# Mutating a nanobody against MraZ, one design at a time

The target is the bacterial transcriptional regulator MraZ: MFLGEYHTKFTGQGRIILPKKFRFELSGGKELILSRGFEGCIWGFSIEKWKNEAEKQLEITATEEKARNLRRYLFSAAESVVLDDQGRFIISKLLLDYAQLKGEVVIVGAGDHFEIWDPLKWQKLISELMI

The starting nanobody (VHH) is: QVQLVESGGGLVQAGGSLRLSCAASGFTGGILRMAWFRRAPGKEREFVAAITVGDGYLFYTDSVKGRFTISRDHAKNTVSLQMNSLRPEDTAVYYCAALAIDVSRRRYENYWGQGTRVTVSA

In silico complex, binder last:
């Protein structure tokens, strides 16, 4: 499972490091799937978790709005990225603009996926949760 | 069953110190962040301090910076709040909180302790 909250920053050109514990969850792989998440974040998956989630979504009928919205975000902007030798990856301009990411980011575990947030948006979300 | 149990509250004179502790148990999903909040008589609950579980990043409200220190013991899944230079306005019930993943709902959820009373006399 992807667990924990990590504050990091870009090292330039949309490049950031995946937390070491999250790299461990890739089981030796170096590939990630990134997609648009809800509320202006980026969702990240291992290849295995992505395949499992995608297969489940394709089996569900599109009658439920939640299932349709998840399909839209998971498939419409999904892209494969590869970690370099230092565990860094590059986020596309499309996803950077969608999530309004700048110099600093928060990477959080969400169980079967992880999320990448603008720090101010993340703080706003959790302040609403903790009220 | 999820539990957060606070301890270490009590009565102290202004300028004194207290150390609060919070033990977390029963979490099946990962804890993302642990925090202290407080509620003074007649006021709403307010944020005091937080620590992230992943990288140990620290947050403090302005009124406690330099006086309070939050820390976490990874092995015992506990968080502590060292409160120094206490003032009468620090009088409150202090609540431990955890932001964690509810695996069954696939959501972030708040969990709260019962609170521990801190009274700072003038």
């Amino acid at each position: 499972m992807f667990l924990g909250e990590y504050h990091t920053k870009f090292t330039g050109q949309g490049r950031i490091i995946l937390p070491k514990k999250f790299r461990f969850e890739l089981s030796g792989g170096k590939e990630l799937i990134l997609s648009r998440g809800f509320e202006g974040c980026i969702w990240g998956f291992s290849i295995e978790k992505w395949k499992n989630e995608a297969e489940k979504q394709l089996e569900i009928t599109a009658t439920e709005e939640k299932a349709r919205n998840l399909r839209r975000y998971l498939f419409s902007a999904a892209e494969s990225v590869v970690l370099d030798d230092q565990g860094r990856f590059i986020i596309s301009k499309l996803l950077l603009d969608y999530a309004q990411l700048k110099g600093e980011v928060v990477i959080v575990g969400a169980g079967d996926h992880f999320e990448i947030w603008d720090p101010l948006k993340w703080q706003k979300l959790i302040s609403e949760l903790m009220i | 069953q999820v539990q957060l149990v606070e301890s270490g509250g009590g009565l102290v004179q202004a300028g004194g110190s207290l150390r609060l502790s919070c033990a977390a148990s029963g979490f099946t999903g990962g804890i993302l962040r642990m925090a202290w909040f407080r509620r003074a008589p007649g006021k709403e609950r307010e944020f005091v301090a937080a620590i992230t579980v992943g990288d140990g990043y620290l947050f403090y409200t302005d009124s406690v910076k330099g006086r309070f220190t939050i820390s976490r013991d990874h092995a015992k899944n506990t968080v502590s709040l060292q409160m120094n230079s206490l003032r009468p306005e620090d009088t409150a019930v202090y609540y431990c909180a955890a932001l964690a993943i509810d695996v069954s709902r696939r959501r972030y959820e708040n969990y709260w302790g019962q609170g521990t009373r801190v009274t700072v006399s003038a």

The site has three parts. CDR1 and CDR2 meet MraZ's N-terminal stretch around Glu5 and His7. CDR3 reaches the target loop carrying Ala110 and Asp112 and, with two framework residues, covers a hydrophobic helix face from MraZ Trp122 to Met130.

Numbering is sequential along each chain, with no antibody scheme, and mutations are always in the nanobody. All structures and binding effects here are predictions, not measurements.

## G29Y

The G29Y variant's predicted affinity is far higher than the starting design's. Gly29 in CDR1 has no stable contact, whereas tyrosine lies against MraZ Met1 and Leu3, plausibly covering a hydrophobic patch that glycine cannot reach. Elsewhere, binder Val103 gains a contact with target Gly111, and binder Tyr108 stops packing against target Glu115 but keeps its hydrogen bond. G29Y carries forward.

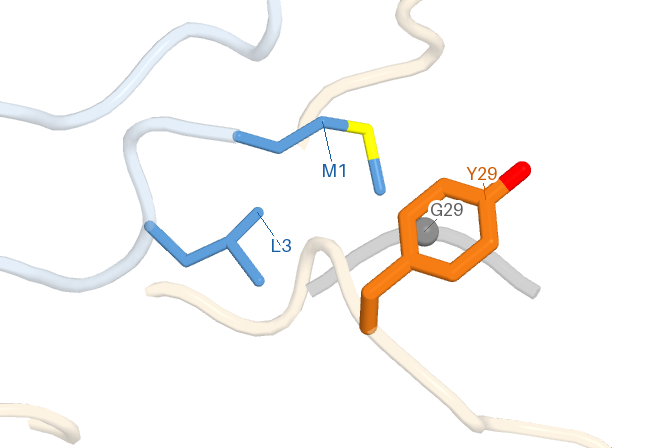
G29Y beside MraZ Met1 and Leu3, with the old side chain gray, the new one orange and target residues blue. These views use one predicted model apiece and draw its polar contacts as dashes; the text follows the consensus of the predictions, so the two can differ.

## G30I/R106Y

With G30I/R106Y, predicted binding worsens sharply, and no reliable complex emerges. Gly30 in CDR1 only grazes MraZ Leu3, but Arg106 in CDR3 forms salt bridges with target Glu53 and Asp112. Neutral tyrosine cannot replace that charge, although either mutation could be responsible.

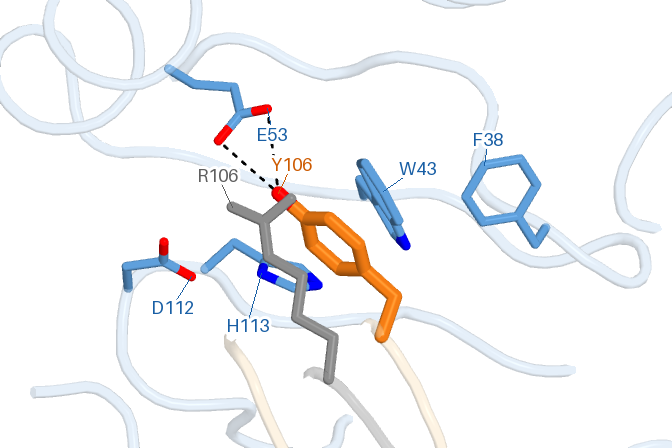
R106Y near MraZ Trp43, Glu53, Asp112 and His113.

## R33N/T52N

R33N/T52N is expected to lower affinity greatly. Both original residues engage MraZ Glu5, Arg33 in CDR1 through a salt bridge and Thr52 in CDR2 through packing, and the arginine also touches target Ile126. The variant cannot be placed with confidence, but a short, neutral asparagine at 33 would forfeit the charge pairing.

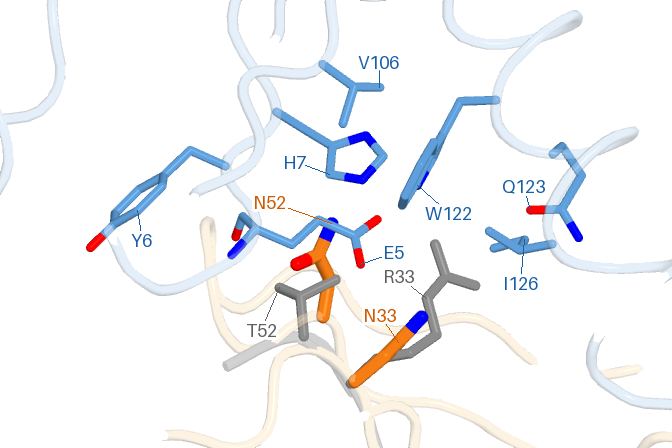
R33N/T52N laid onto the earlier pose, near MraZ Glu5 and Ile126.

## G30L/Y108V

For G30L/Y108V, modelled binding is greatly diminished, and the pose is uncertain. Tyr108 in CDR3 normally hydrogen-bonds to MraZ Glu115 and rests on target Trp122, Leu125 and Leu129. Valine has neither the hydroxyl nor the reach, though the added bulk at binder position 30 may also matter.

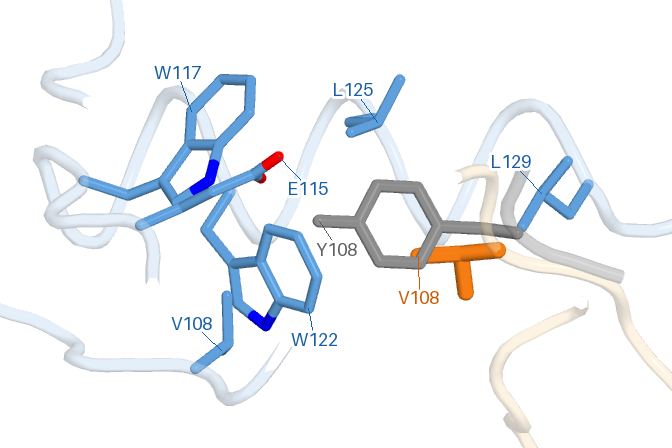
Y108V among MraZ Glu115, Trp122, Leu125 and Leu129.

## Y57K/I101L

Compared with the best design so far, Y57K/I101L has lower predicted affinity. Lys57 in CDR2 still meets MraZ His7, and Leu101 in CDR3 still meets MraZ Ala110. However, binder Val103 and Tyr108 lose contact with target Gly111 and Leu129, respectively. Leucine's different branching may nudge CDR3 out of place.

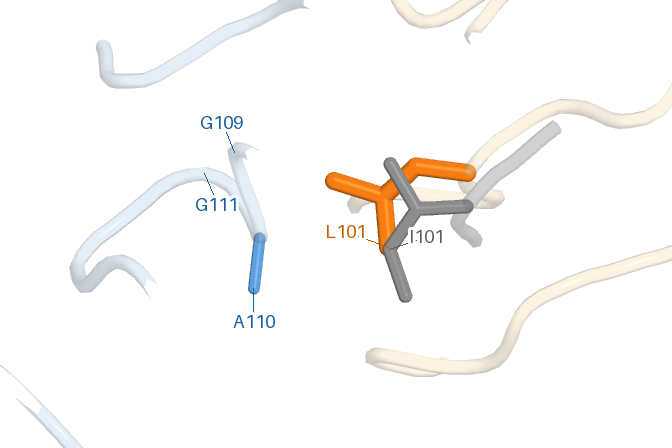
I101L beside MraZ Gly109, Ala110 and Gly111.

## F59N/R106K

With F59N/R106K, computed binding becomes much worse, leaving no trustworthy pose. F59N removes a CDR2 ring that lies against MraZ His7. R106K keeps the positive charge, but lysine may span target Glu53 and Asp112 less well than arginine's broad guanidinium group. The two effects cannot be separated.

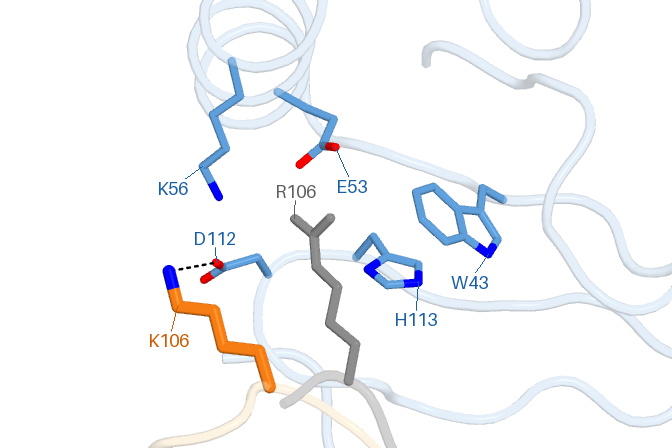
R106K near MraZ Glu53, Lys56 and Asp112.

## G30M

G30M is expected to lower affinity. Methionine packs against MraZ Leu3, which the glycine only brushes, so the contacts do not explain the loss. Perhaps CDR1 needs glycine's backbone freedom, which would also fit the designs containing G30I and G30L.

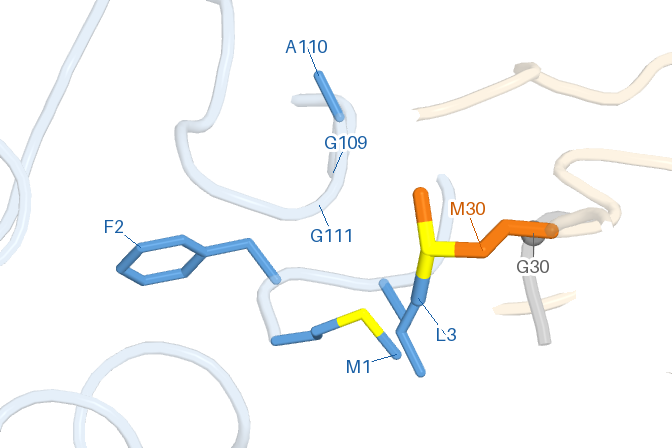
G30M beside MraZ Met1, Phe2 and Leu3.

## I31P/L32N

Mutant I31P/L32N shows diminished predicted binding. In CDR1, Pro31 loses isoleucine's faint contact with MraZ Gly4. Asn32 trades leucine's packing against target Gly4 and Trp122 for hydrogen bonds to the backbone of target Gly4 and Gly109. Those bonds may not repay the lost hydrophobic contact, and proline may also constrain the loop.

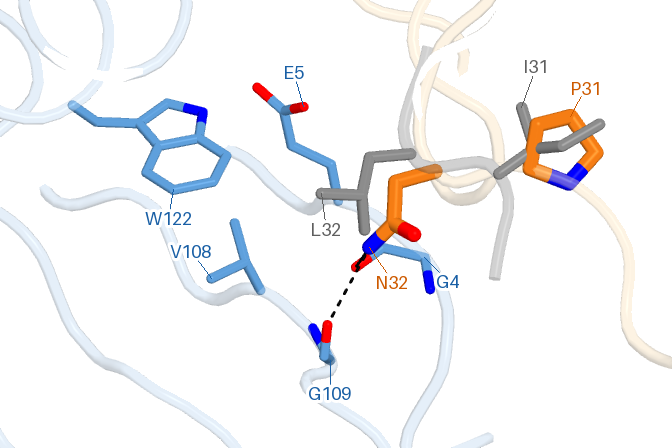
I31P/L32N near MraZ Gly4, Gly109 and Trp122.

## I101L/Y108F

The computed affinity of I101L/Y108F is far below that of the best design so far. Leu101 keeps the contact with MraZ Ala110. Phe108 stays on target Trp122 but loses Leu125, Leu129 and the hydrogen bond to Glu115. Binder Leu32 and Val103 also let go of target Gly4 and Gly111. The drop exceeds that of Y57K/I101L, which points toward the missing hydroxyl without isolating it.

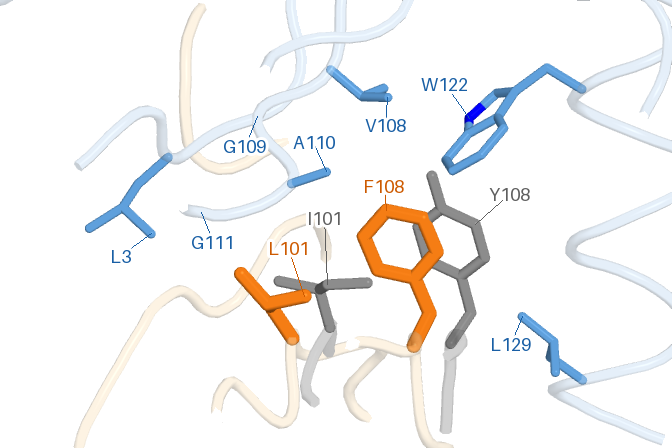
I101L/Y108F near MraZ Ala110, Trp122 and Leu129.

## Y57K/L99I

With Y57K/L99I, predicted binding improves. In CDR3, Leu99 touches MraZ Trp122 and Ile126, whereas Ile99 sits further along that helix, on Ile126, Leu129 and Met130. Binder Tyr108 and Asn110 give up contacts with target Leu129 and Met130, respectively, while Lys57 stays against target His7. A better fit to the helix is a plausible cause, but neither mutation is tested alone. Both carry forward with G29Y.

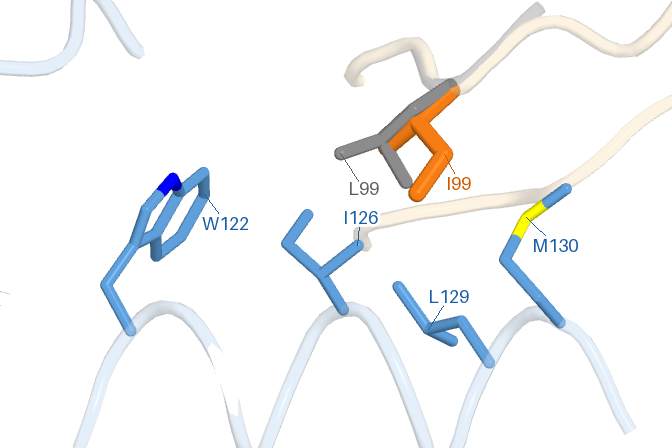
L99I against MraZ Trp122, Ile126, Leu129 and Met130.

## L32Y/N110T

L32Y/N110T is expected to reduce affinity substantially, and the binder shifts to a different pose. Tyr32 loses MraZ Gly4 but adds target Ala110 and a hydrogen bond to Glu115. In CDR3, Thr110 bonds to target Glu128, replacing asparagine's bond to the Leu129 backbone. The larger ring may not fit the original arrangement, so new contacts need not mean progress.

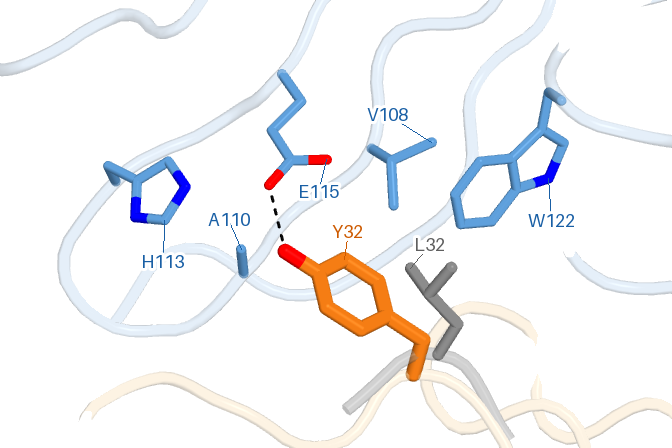
L32Y near MraZ Ala110, Glu115 and Trp122, with the old binder laid onto the new pose.

## I99V/Y108T

For I99V/Y108T, modelled binding is much weaker. Val99 keeps MraZ Ile126 but no longer reaches Leu129 or Met130. Thr108 retains only target Trp122, and its hydroxyl does not recover the Glu115 bond. Shrinking both side chains probably leaves the helix poorly covered.

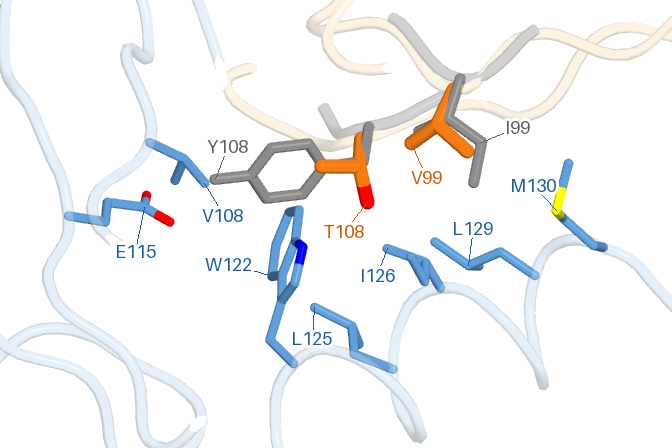
I99V/Y108T near MraZ Glu115, Trp122, Ile126 and Met130.

## Y108L/N110F

The Y108L/N110F variant's predicted affinity is far lower than that of the best design so far. Leu108 contacts MraZ Trp122, Leu125 and Leu129, and Phe110 contacts MraZ Leu129 and Met130. The hydrogen bonds to target Glu115 and the Leu129 backbone vanish, and binder Leu32 and Ile99 lose some packing. Hydrophobic contact apparently cannot replace these polar anchors.

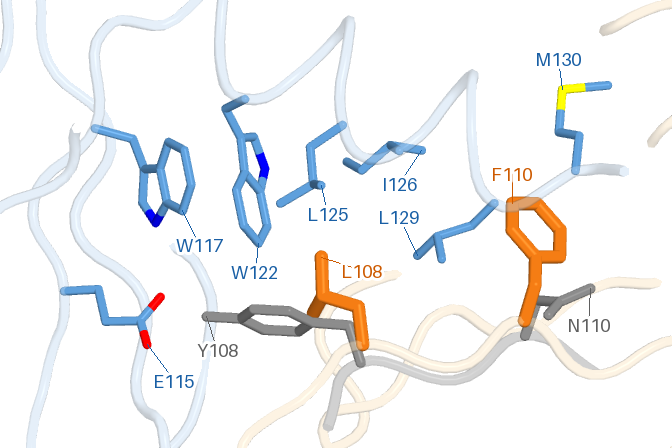
Y108L/N110F near MraZ Glu115, Trp122, Leu129 and Met130.

## I101V/V103Y

With I101V/V103Y, computed binding falls steeply, and there is no dependable pose. Binder Ile101 and Val103 normally sit against MraZ Ala110 and Gly111. Tyrosine may be too bulky so close to the target backbone, while valine at 101 offers less packing surface.

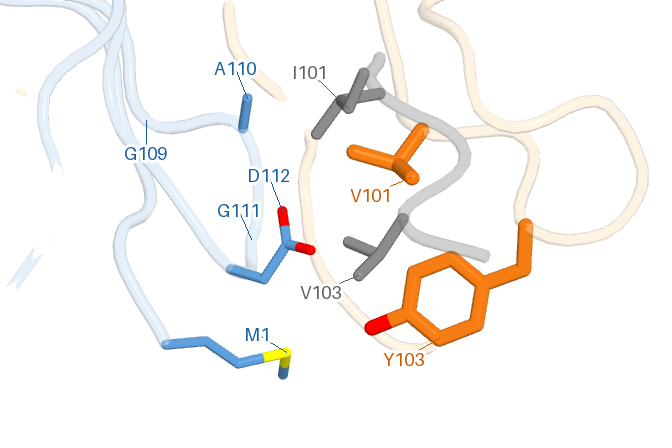
I101V/V103Y laid onto the earlier pose, near MraZ Ala110 and Gly111.

## V103Q/Y108V

V103Q/Y108V is expected to weaken binding greatly. Gln103 preserves the contact with MraZ Gly111. The binder's new valine touches target Trp122, Leu125 and Leu129, but loses target Val108 and Glu115. The missing Glu115 bond is again a likely contributor.

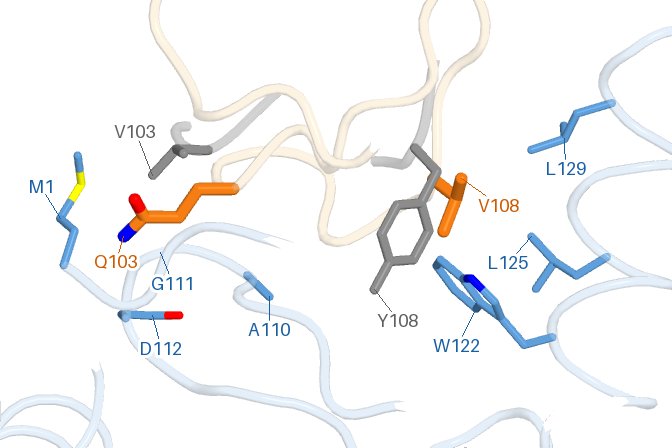
V103Q/Y108V near MraZ Gly111, Trp122, Leu125 and Leu129.

## T52Y/D55S

Mutant T52Y/D55S has sharply diminished predicted binding and no well-defined pose. Asp55 in CDR2 normally pairs backbone to backbone with MraZ Glu5, rests on Tyr6 and hydrogen-bonds to the His7 backbone. Serine could keep the backbone pairing in principle, but a tyrosine replacing Thr52 beside target Glu5 might push CDR2 off this strand.

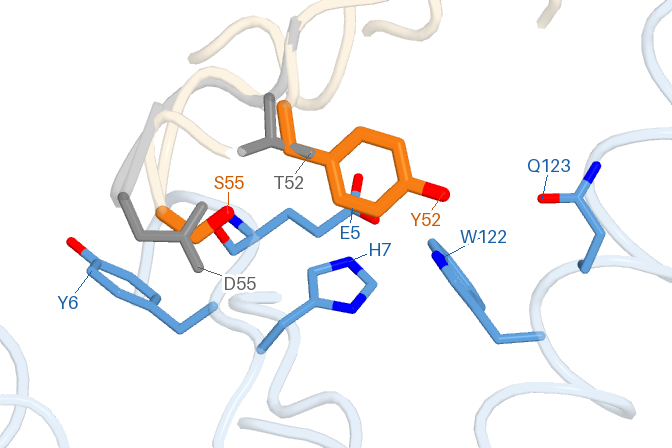
T52Y/D55S laid onto the earlier pose, near MraZ Glu5, Tyr6 and His7.

## G54K

G54K has far lower computed affinity than the best design so far. Gly54 in CDR2 lightly touches MraZ Gly4, Glu5 and Tyr6, and the lysine variant cannot be placed reliably. This single mutation suggests that the position needs glycine's small size or flexibility.

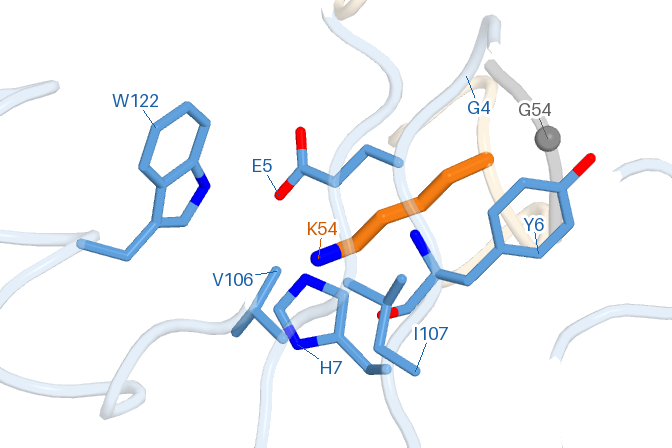
G54K laid onto the earlier pose, near MraZ Gly4, Glu5 and Tyr6.

## V103I/N110S

With V103I/N110S, predicted binding improves. Ile103 meets MraZ Gly111 as valine does, and Ser110 preserves both the packing and the backbone hydrogen bond at target Leu129. The unchanged contacts do not explain the gain, though either mutation could refine the fit. Both are kept.

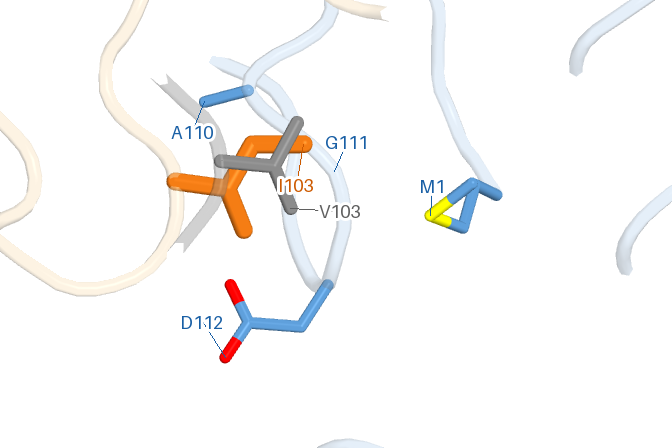
V103I near MraZ Met1, Ala110, Gly111 and Asp112.

## What MraZ wants from a binder

The best design overall is G29Y/Y57K/L99I/V103I/N110S, predicted to bind far better than the start: QVQLVESGGGLVQAGGSLRLSCAASGFTYGILRMAWFRRAPGKEREFVAAITVGDGKLFYTDSVKGRFTISRDHAKNTVSLQMNSLRPEDTAVYYCAAIAIDISRRRYESYWGQGTRVTVSA

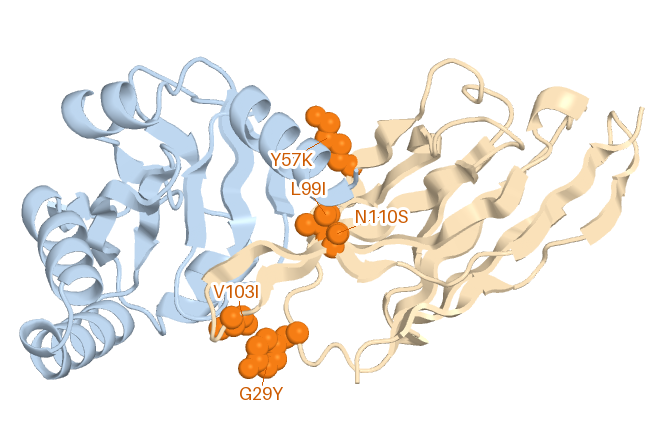
The final complex, with MraZ pale blue, the nanobody pale orange and the side chains that differ from the start as orange spheres.

The predictions favor well-fitted hydrophobic contacts. The clearest is binder Tyr29 over MraZ Met1 and Leu3. Binder Leu32 and Ile99, with framework Phe37 and Trp112, cover the target helix, while isoleucines at 101 and 103 meet target Ala110 and Gly111.

They also favor keeping the polar anchors: Arg33 for MraZ Glu5, Arg106 for MraZ Glu53 and Asp112, Asp55 along the target's N-terminal strand, Tyr108 for MraZ Glu115, and a small hydrogen-bond donor such as Ser110 for the target Leu129 backbone.

They disfavor large side chains at binder Gly30 and Gly54. Every design that replaces Leu32, Ile101, Arg106 or Tyr108 also fares worse, so those are best left alone, although that evidence comes entirely from paired mutations.